The target is a HicB family antitoxin from a type II toxin-antitoxin system of Chloroflexota. The site on it combines a strand and its preceding loop with the face of a neighboring helix, where aromatic side chains lie among glutamates.

Target sequence: MAIYTVVLVPDRDKGGYSVSVPALPGLLTQGDTREEALDAACEAIAFHLECLAEEGTPIPSDDSVVGDPAGVGVLIELIEVPST

The starting design is a 93-residue minibinder: SEYPEIQMLKRLVDLVKRGKARMRVEPKDEDRDYLFVSVSVNGNPFEYAFPADEEELEIIRDFLREHAGESEGIAEIAEYAEELIEEQRRRNA

Backbone model:
Amino acid sequence: MAIYTVVLVPDRDKGGYSVSVPALPGLLTQGDTREEALDAACEAIAFHLECLAEEGTPIPSDDSVVGDPAGVGVLIELIEVPST
Amino acid sequence: SEYPEIQMLKRLVDLVKRGKARMRVEPKDEDRDYLFVSVSVNGNPFEYAFPADEEELEIIRDFLREHAGESEGIAEIAEYAEELIEEQRRRNA
Repeated sequence: MAIYTVVLVPDRDKGGYSVSVPALPGLLTQGDTREEALDAACEAIAFHLECLAEEGTPIPSDDSVVGDPAGVGVLIELIEVPST
Repeated sequence: SEYPEIQMLKRLVDLVKRGKARMRVEPKDEDRDYLFVSVSVNGNPFEYAFPADEEELEIIRDFLREHAGESEGIAEIAEYAEELIEEQRRRNA
């Protein structure tokens, strides 16, 4: 299991949240609710980590330091994902 | 040398070959500084944004062209990468 910081930004046009992962730039997910967005992020991160492990690439550690939320409704969460 | 993003694409293509993922081009006309790829892995949608660096895009295009027969989505992404390469060359000319 590995822990990653995720940043959920409200999507005013579609509702729900867009999710980015500071330790894994370029990976973007979204969900209609906070819970769905976090679930999508967990699965996407797990997929990314499996790819790194398969190639023998070191798994990035979550050394993100995220201060106060940058905007209205932005959420900063820690999620636990499978890592092998 | 390989970019970390190429390892991700190799895994995605393998999953597409096994029927466990779909890949589609995700053009964003307002942001031509990235190659956006929409993916669905076991029904879970997410997106990758690859920087539109000419060298990296050439590697991506060549790899995806080798596998274009596996899905129409892979072929479409390869051609989107080619389009962005041509745009980068025009900007740098």

All structures and outcomes described here are computed, and none rests on a binding measurement.

The binder's third strand pairs with the target through backbone hydrogen bonds, from Glu47 to target Leu28 and from Ala49 to target Gly26. On that strand, Phe46 rests against target Leu27, Thr29, Ala44 and Phe47, while Tyr48 and Asn44 hydrogen-bond to target His48 and Glu43, respectively. The binder's first helix gathers Met8, Arg11, Leu12 and Leu15 around target Phe47. Each step mutates the working design, meaning the best binder so far.

The first step combines Glu47Asn and Tyr48Phe on the third strand, and predicted affinity is lower. Phenylalanine lacks the hydroxyl that Tyr48 offers target His48, and asparagine is a poor strand former to set opposite target Leu28. Either could matter, but the variant has no reliable pose to examine.

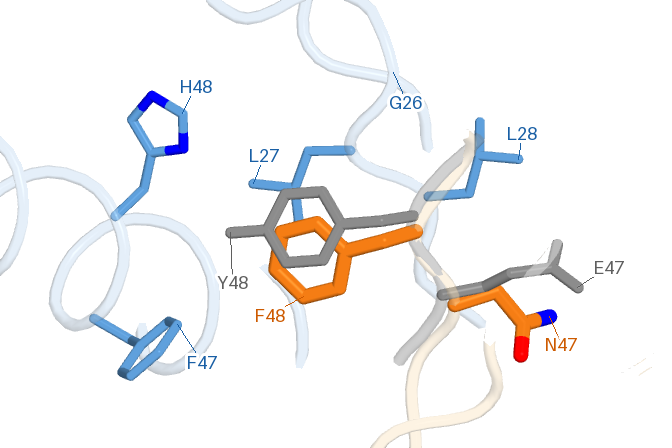
Glu47Asn and Tyr48Phe overlaid on the earlier pose near target Leu28 and His48, with old side chains gray, new ones orange and target residues blue. These views use one predicted model apiece and draw its polar contacts as dashes; the description keeps to bonds found in a majority of the models.

With Gln7Glu in the first helix and Asn44Glu in the third strand, the binder is predicted to bind more weakly. The original residues hydrogen-bond to target Thr57 and Glu43, and Gln7 also touches target Glu55. The new contacts are uncertain, though repulsion between the added acids and those glutamates is plausible.

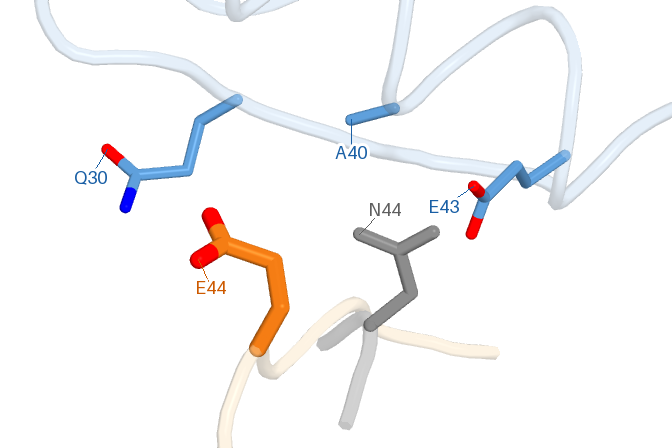
Asn44Glu overlaid on the earlier pose, with target Gln30, Ala40 and Glu43.

Arg11Leu with Glu47Arg is expected to reduce affinity. Arg11 forms salt bridges with target Glu50 and Glu54, which leucine cannot replace, and the second mutation reverses the charge beside target Leu28. Without a dependable model of the complex, the lost bridges are only a possible cause.

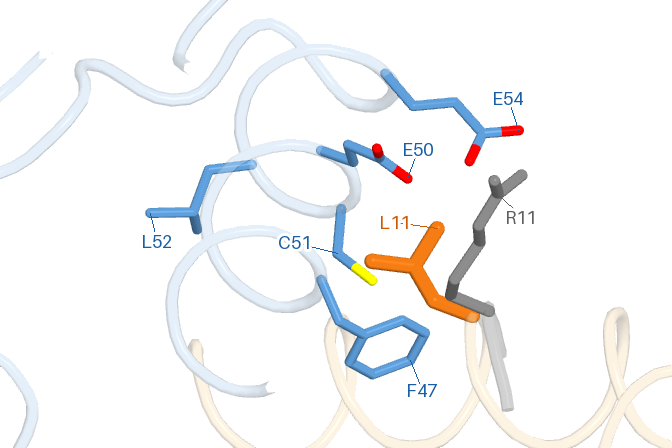
Arg11Leu overlaid on the earlier pose, with target Phe47, Glu50, Cys51 and Glu54.

When Asn44Glu is paired with Tyr48Phe, predicted affinity is lower. The pair puts the hydrogen bonds to target Glu43 and His48 at risk together, by bringing acid near acid and removing a hydroxyl. The variant's placement is unresolved, and the two effects cannot be separated.

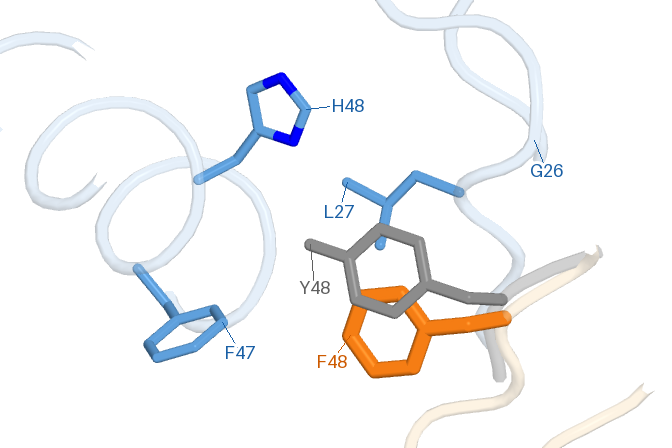
Tyr48Phe overlaid on the earlier pose, with target Leu27, Phe47 and His48.

Two loop mutations, Lys20Val and Arg32Lys, are predicted to diminish binding. Neither original residue holds a lasting contact with the target, and the variant cannot be placed reliably, so contacts do not explain this result.

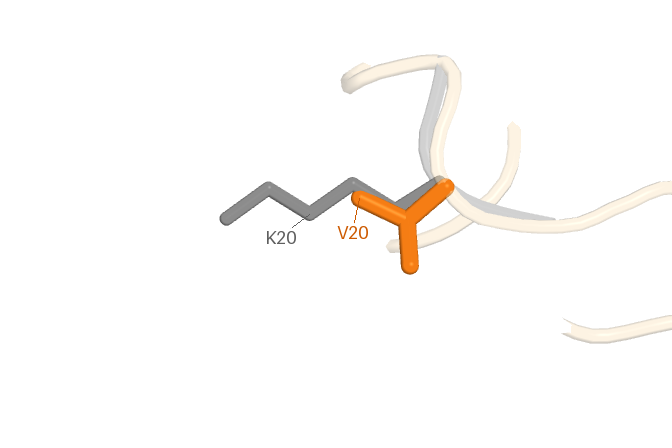
Lys20Val overlaid on the earlier pose, with no target residue near enough to draw.

Leu12Phe and Glu47Lys give a design that is predicted to bind more weakly. Leu12 lies against target Phe47, where a rigid ring might crowd the fit between the helices, and lysine reverses the charge opposite target Leu28. Where either new side chain settles is unclear.

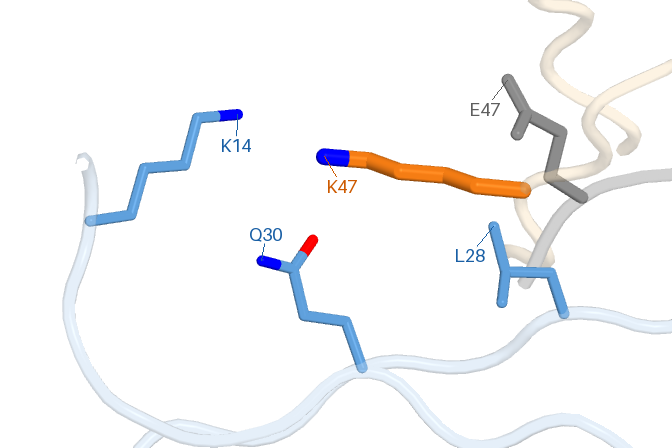
Glu47Lys, with target Lys14, Leu28 and Gln30.

Glu47Met, made alone, is expected to enhance affinity. Methionine keeps both the backbone hydrogen bond and the packing that glutamate has with target Leu28, and its nonpolar chain probably makes a better neighbor for leucine. The gain comes even though Gln7 parts from target Glu55 and Arg11 lets go of target Phe47 and Glu50. Met47 enters the working design.

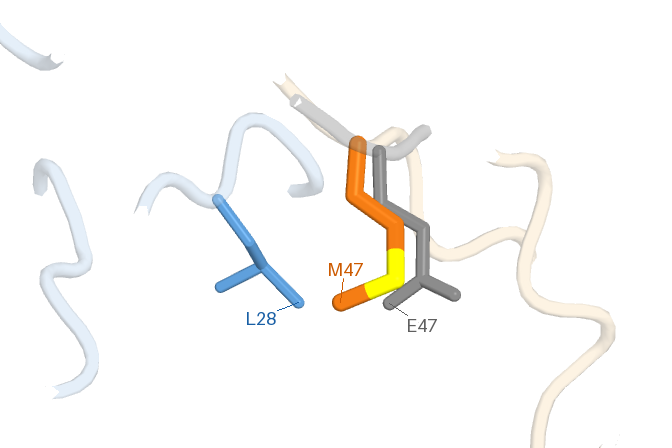
Glu47Met, with target Leu28.

The next step makes Arg11Lys and Phe46Tyr, and predicted affinity is higher. Where arginine touches target Cys51 and pairs with target Glu54, lysine lies against target Leu52, forms a salt bridge with target Glu55 and hydrogen-bonds to target Thr57. Tyr46 stays on target Ala44 and Phe47 but loses target Leu27.

Elsewhere, binder Pro4 and Glu5 come to rest on target Pro25, binder Met8 leaves target Phe47, and binder Asp14 approaches the like-charged target Glu55. The new contacts may outweigh these costs, but neither mutation can be credited separately. Both join Met47 in the working design.

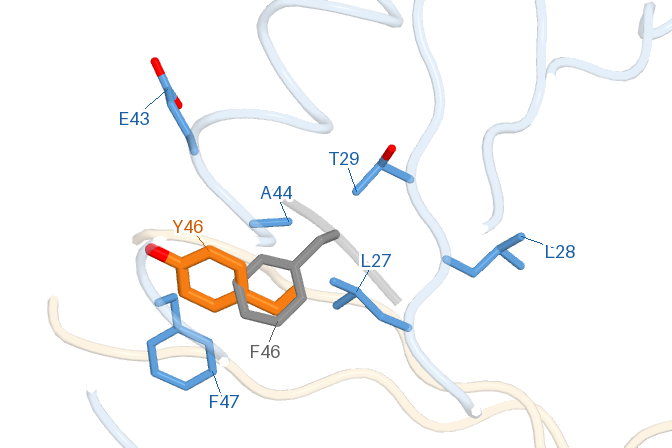
Phe46Tyr, with target Leu27, Glu43, Ala44 and Phe47.

Val25Pro, in the binder's first strand, is predicted to diminish binding sharply. The valine has no persistent contact with the target, and the variant yields no trustworthy complex. Proline lacks the backbone amide hydrogen used in strand pairing, so the damage may be to the binder's own sheet.

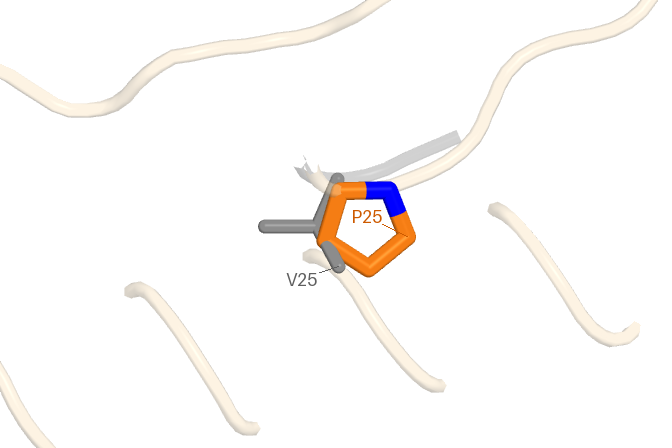
Val25Pro overlaid on the earlier pose, with no target residue within drawing range.

With Pro4Trp, Glu5Val and Met47Lys together, predicted affinity is far lower. The first two reshape the loop that touches target Pro25, and the third returns a charge to the position beside target Leu28. Either region could be responsible, as the new arrangement is not reliably modelled.

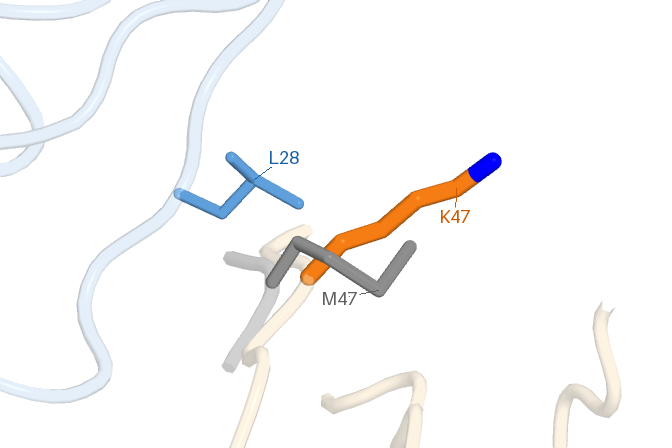
Met47Lys overlaid on the earlier pose, with target Leu28.

Glu5Ala plus Tyr46Met is expected to reduce affinity greatly. Alanine offers target Pro25 less surface than glutamate does, and methionine puts a flexible chain where a ring covers target Ala44 and Phe47. That patch may prefer an aromatic partner, although a double mutation with an uncertain pose cannot establish this.

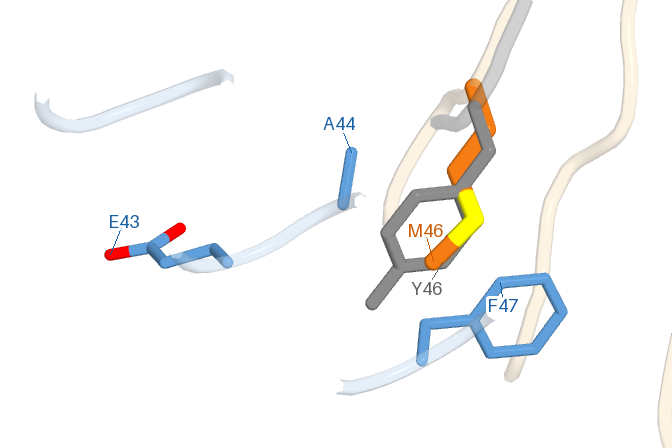
Tyr46Met overlaid on the earlier pose, with target Glu43, Ala44 and Phe47.

A variant carrying Met8Phe and Tyr48Phe is predicted to bind much more weakly. Met8 touches target His48 and Cys51, while Tyr48 lies along target Gly26 and Leu27 and hydrogen-bonds to the same histidine. No firm placement emerges, but adding bulk beside the histidine while removing its hydroxyl partner could spoil the fit.

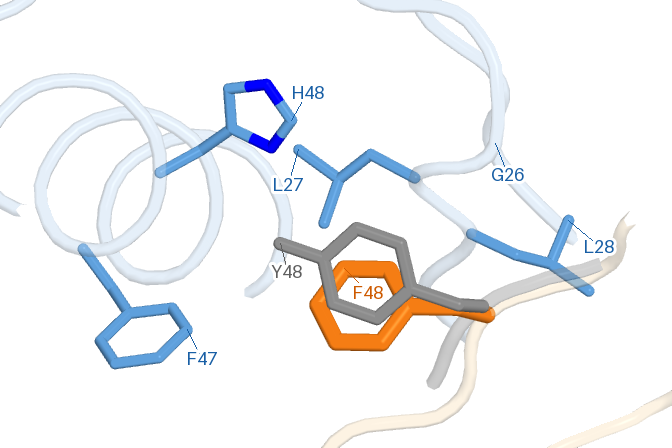
Tyr48Phe overlaid on the earlier pose, with target Gly26, Leu27 and His48.

Leu12Gln and Tyr48Glu leave predicted affinity far lower. The original side chains cover target Phe47, Leu27 and His48, and their replacements are much more polar. Burying an amide and a carboxylate there would probably be costly, though their contacts cannot be read with confidence.

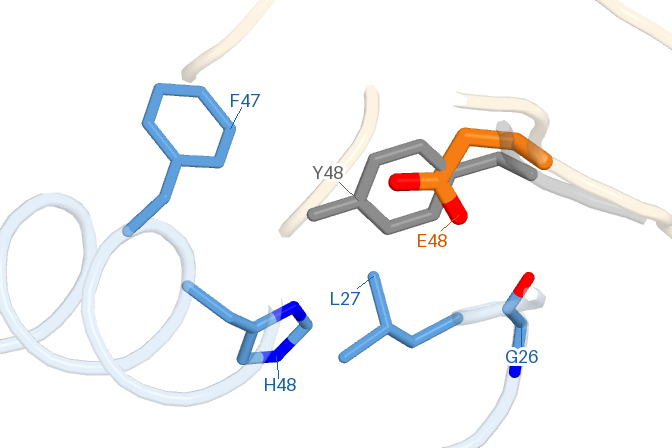
Tyr48Glu overlaid on the earlier pose, with target Leu27, Phe47 and His48.

The adjacent mutations Tyr48Ile and Ala49Tyr are predicted to diminish binding greatly. Isoleucine has neither the ring nor the hydroxyl that meets target His48, and a large side chain in place of Ala49 might disturb its backbone bond to target Gly26. The variant's position is too uncertain to confirm either idea.

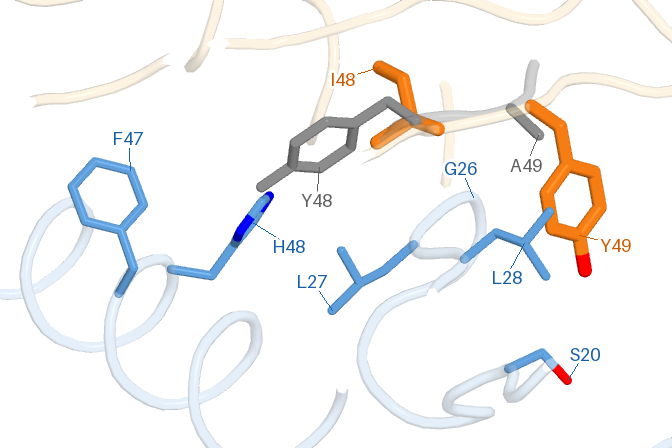
Tyr48Ile and Ala49Tyr, with target Gly26, Leu27, Leu28 and His48.

Combining Glu5Leu, Lys11Leu and Tyr46Phe is expected to reduce affinity by a wide margin. Leu5 only grazes target Pro25, and binder Pro4 loses that contact. Leu11 touches target Cys51 and Glu55 but lacks lysine's salt bridge to the latter and its hydrogen bond to target Thr57. Phe46 regains target Leu27 and binder Asp14 moves clear of target Glu55, while Tyr48 slips off target Gly26. The lost charge pair and looser loop are plausible causes, though no mutation is isolated.

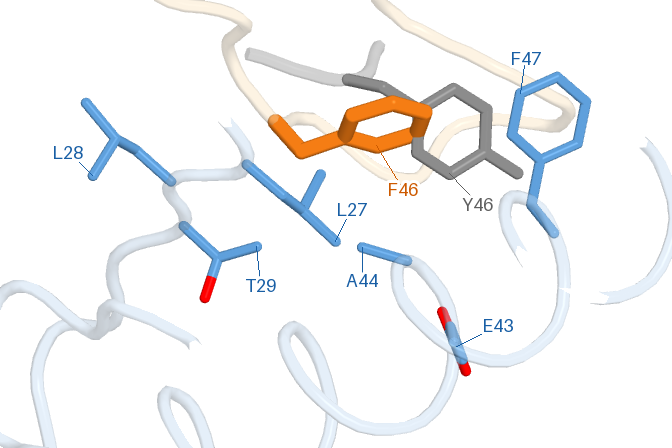
Tyr46Phe, with target Leu27, Thr29, Ala44 and Phe47.

With Glu5Asp alone, the binder is predicted to bind far more weakly. Aspartate keeps the charge but is one methylene shorter, so it may fail to reach target Pro25 as glutamate does. The complex is poorly defined, and that small contact hardly explains so large a drop.

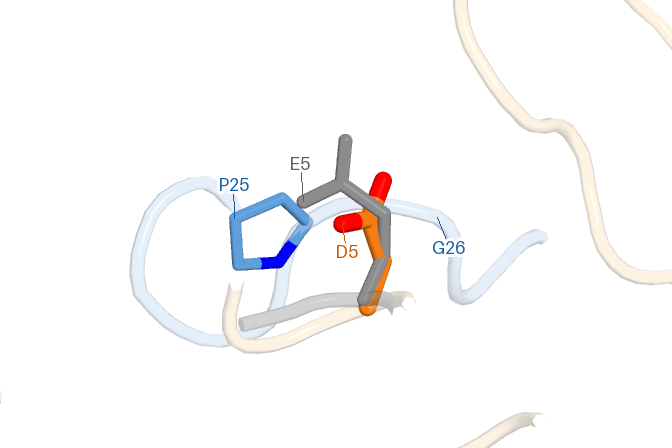
Glu5Asp, with target Pro25 and Gly26.

For Lys11Glu, Leu12Trp and Tyr48Phe together, predicted affinity is much lower. An acid replaces the lysine paired with target Glu55, a bulky indole replaces the leucine on target Phe47, and the hydroxyl facing target His48 disappears. Repulsion, crowding and the missing hydrogen bond are all candidates, with no reliable structure to choose among them.

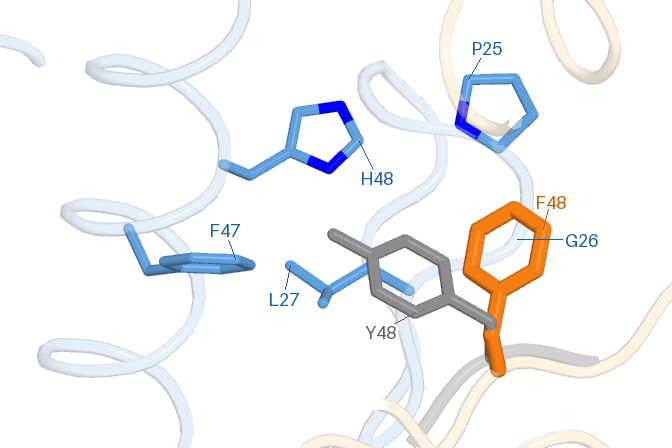
Tyr48Phe overlaid on the earlier pose, with target Pro25, Leu27 and His48.

Leu15Met, Val41Gln and Met47Trp are jointly predicted to diminish binding severely. Leu15 only brushes target Phe47 and Cys51, whereas Val41, on the second strand, sits against that phenylalanine. Glutamine may be too polar there, and tryptophan may be too large beside target Leu28, but the new contacts remain undetermined.

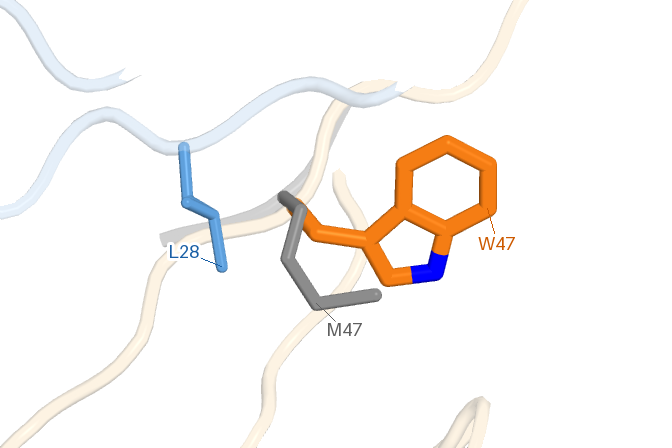
Met47Trp, with target Leu28.

A step combining Glu5Asp, Pro27Val and Tyr46Phe gives a design predicted to bind far more tightly. The binder shifts on the target, and Phe46 adds target Leu27 to the tyrosine's contacts with target Ala44 and Phe47. Asp5 has no lasting contact in place of glutamate's with target Pro25. Instead, binder Tyr3 settles on target Pro25 and Gly26, and binder Pro4 moves from the first of these to the second. Lys11 gives up target Leu52 and Glu55, now touching target Cys51 and pairing with target Glu54.

Binder position 27, in a loop, makes no regular target contact as either proline or valine. Since Glu5Asp fares badly alone and Tyr46Phe does so in another combination, the benefit may depend on the mutations acting together in the shifted pose. All three are kept.

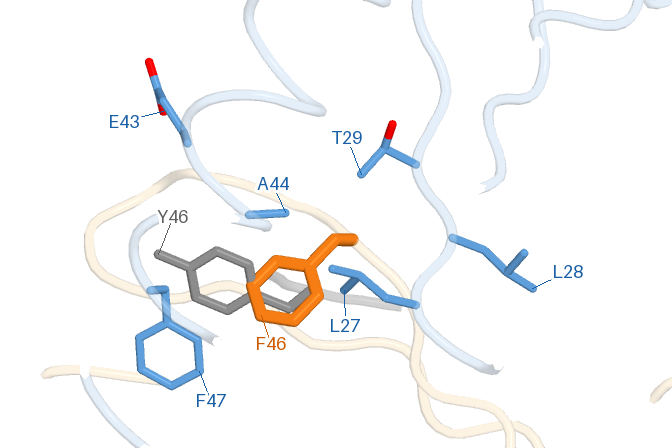
Tyr46Phe, with target Leu27, Leu28, Ala44 and Phe47.

This working design is the best overall, with predicted affinity far higher than at the start. It carries Glu5Asp, Arg11Lys, Pro27Val and Glu47Met, position 46 having returned to phenylalanine.

Final sequence: SEYPDIQMLKKLVDLVKRGKARMRVEVKDEDRDYLFVSVSVNGNPFMYAFPADEEELEIIRDFLREHAGESEGIAEIAEYAEELIEEQRRRNA

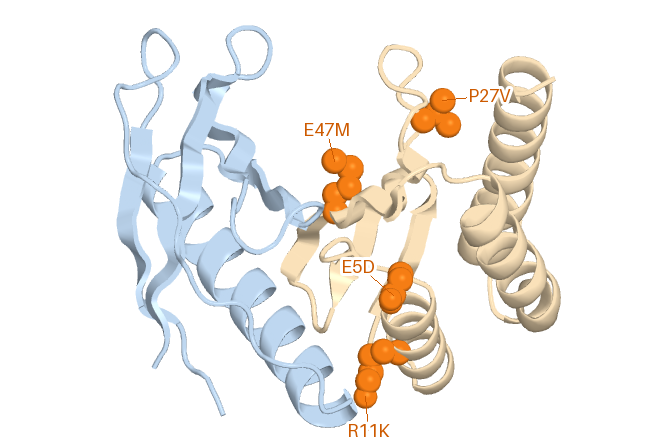
The final complex, with the target pale blue, the binder pale orange and the side chains that differ from the start as orange spheres.

The predictions favor a binder whose strand pairs with target Leu28 and Gly26 through the backbone at positions 47 and 49. Methionine at binder position 47 is the only mutation shown to help on its own, suggesting that target Leu28 prefers a flexible, nonpolar neighbor. Rings are favored on either side of it: phenylalanine at 46 over target Leu27, Ala44 and Phe47, with tyrosine also accommodated, and tyrosine at 48 to hydrogen-bond with target His48. Every replacement of Tyr48 comes with lower predicted affinity, though always alongside other mutations.

Around that strand, the models favor nonpolar side chains at binder positions 12, 15 and 41 against target Phe47, methionine at 8 against target His48 and Cys51, and a positive charge at 11 within reach of target Glu54 or Glu55. In the best design, binder Phe36 also covers target Leu28, and binder Glu2, Tyr3 and Pro4 lie over the target loop at Pro25 and Gly26. The predictions argue against proline at binder position 25 and, more tentatively because the mutations come in groups, against acids facing the target's glutamates, polar residues on its Phe47 patch, and bulkier side chains at binder positions 8, 12, 47 and 49.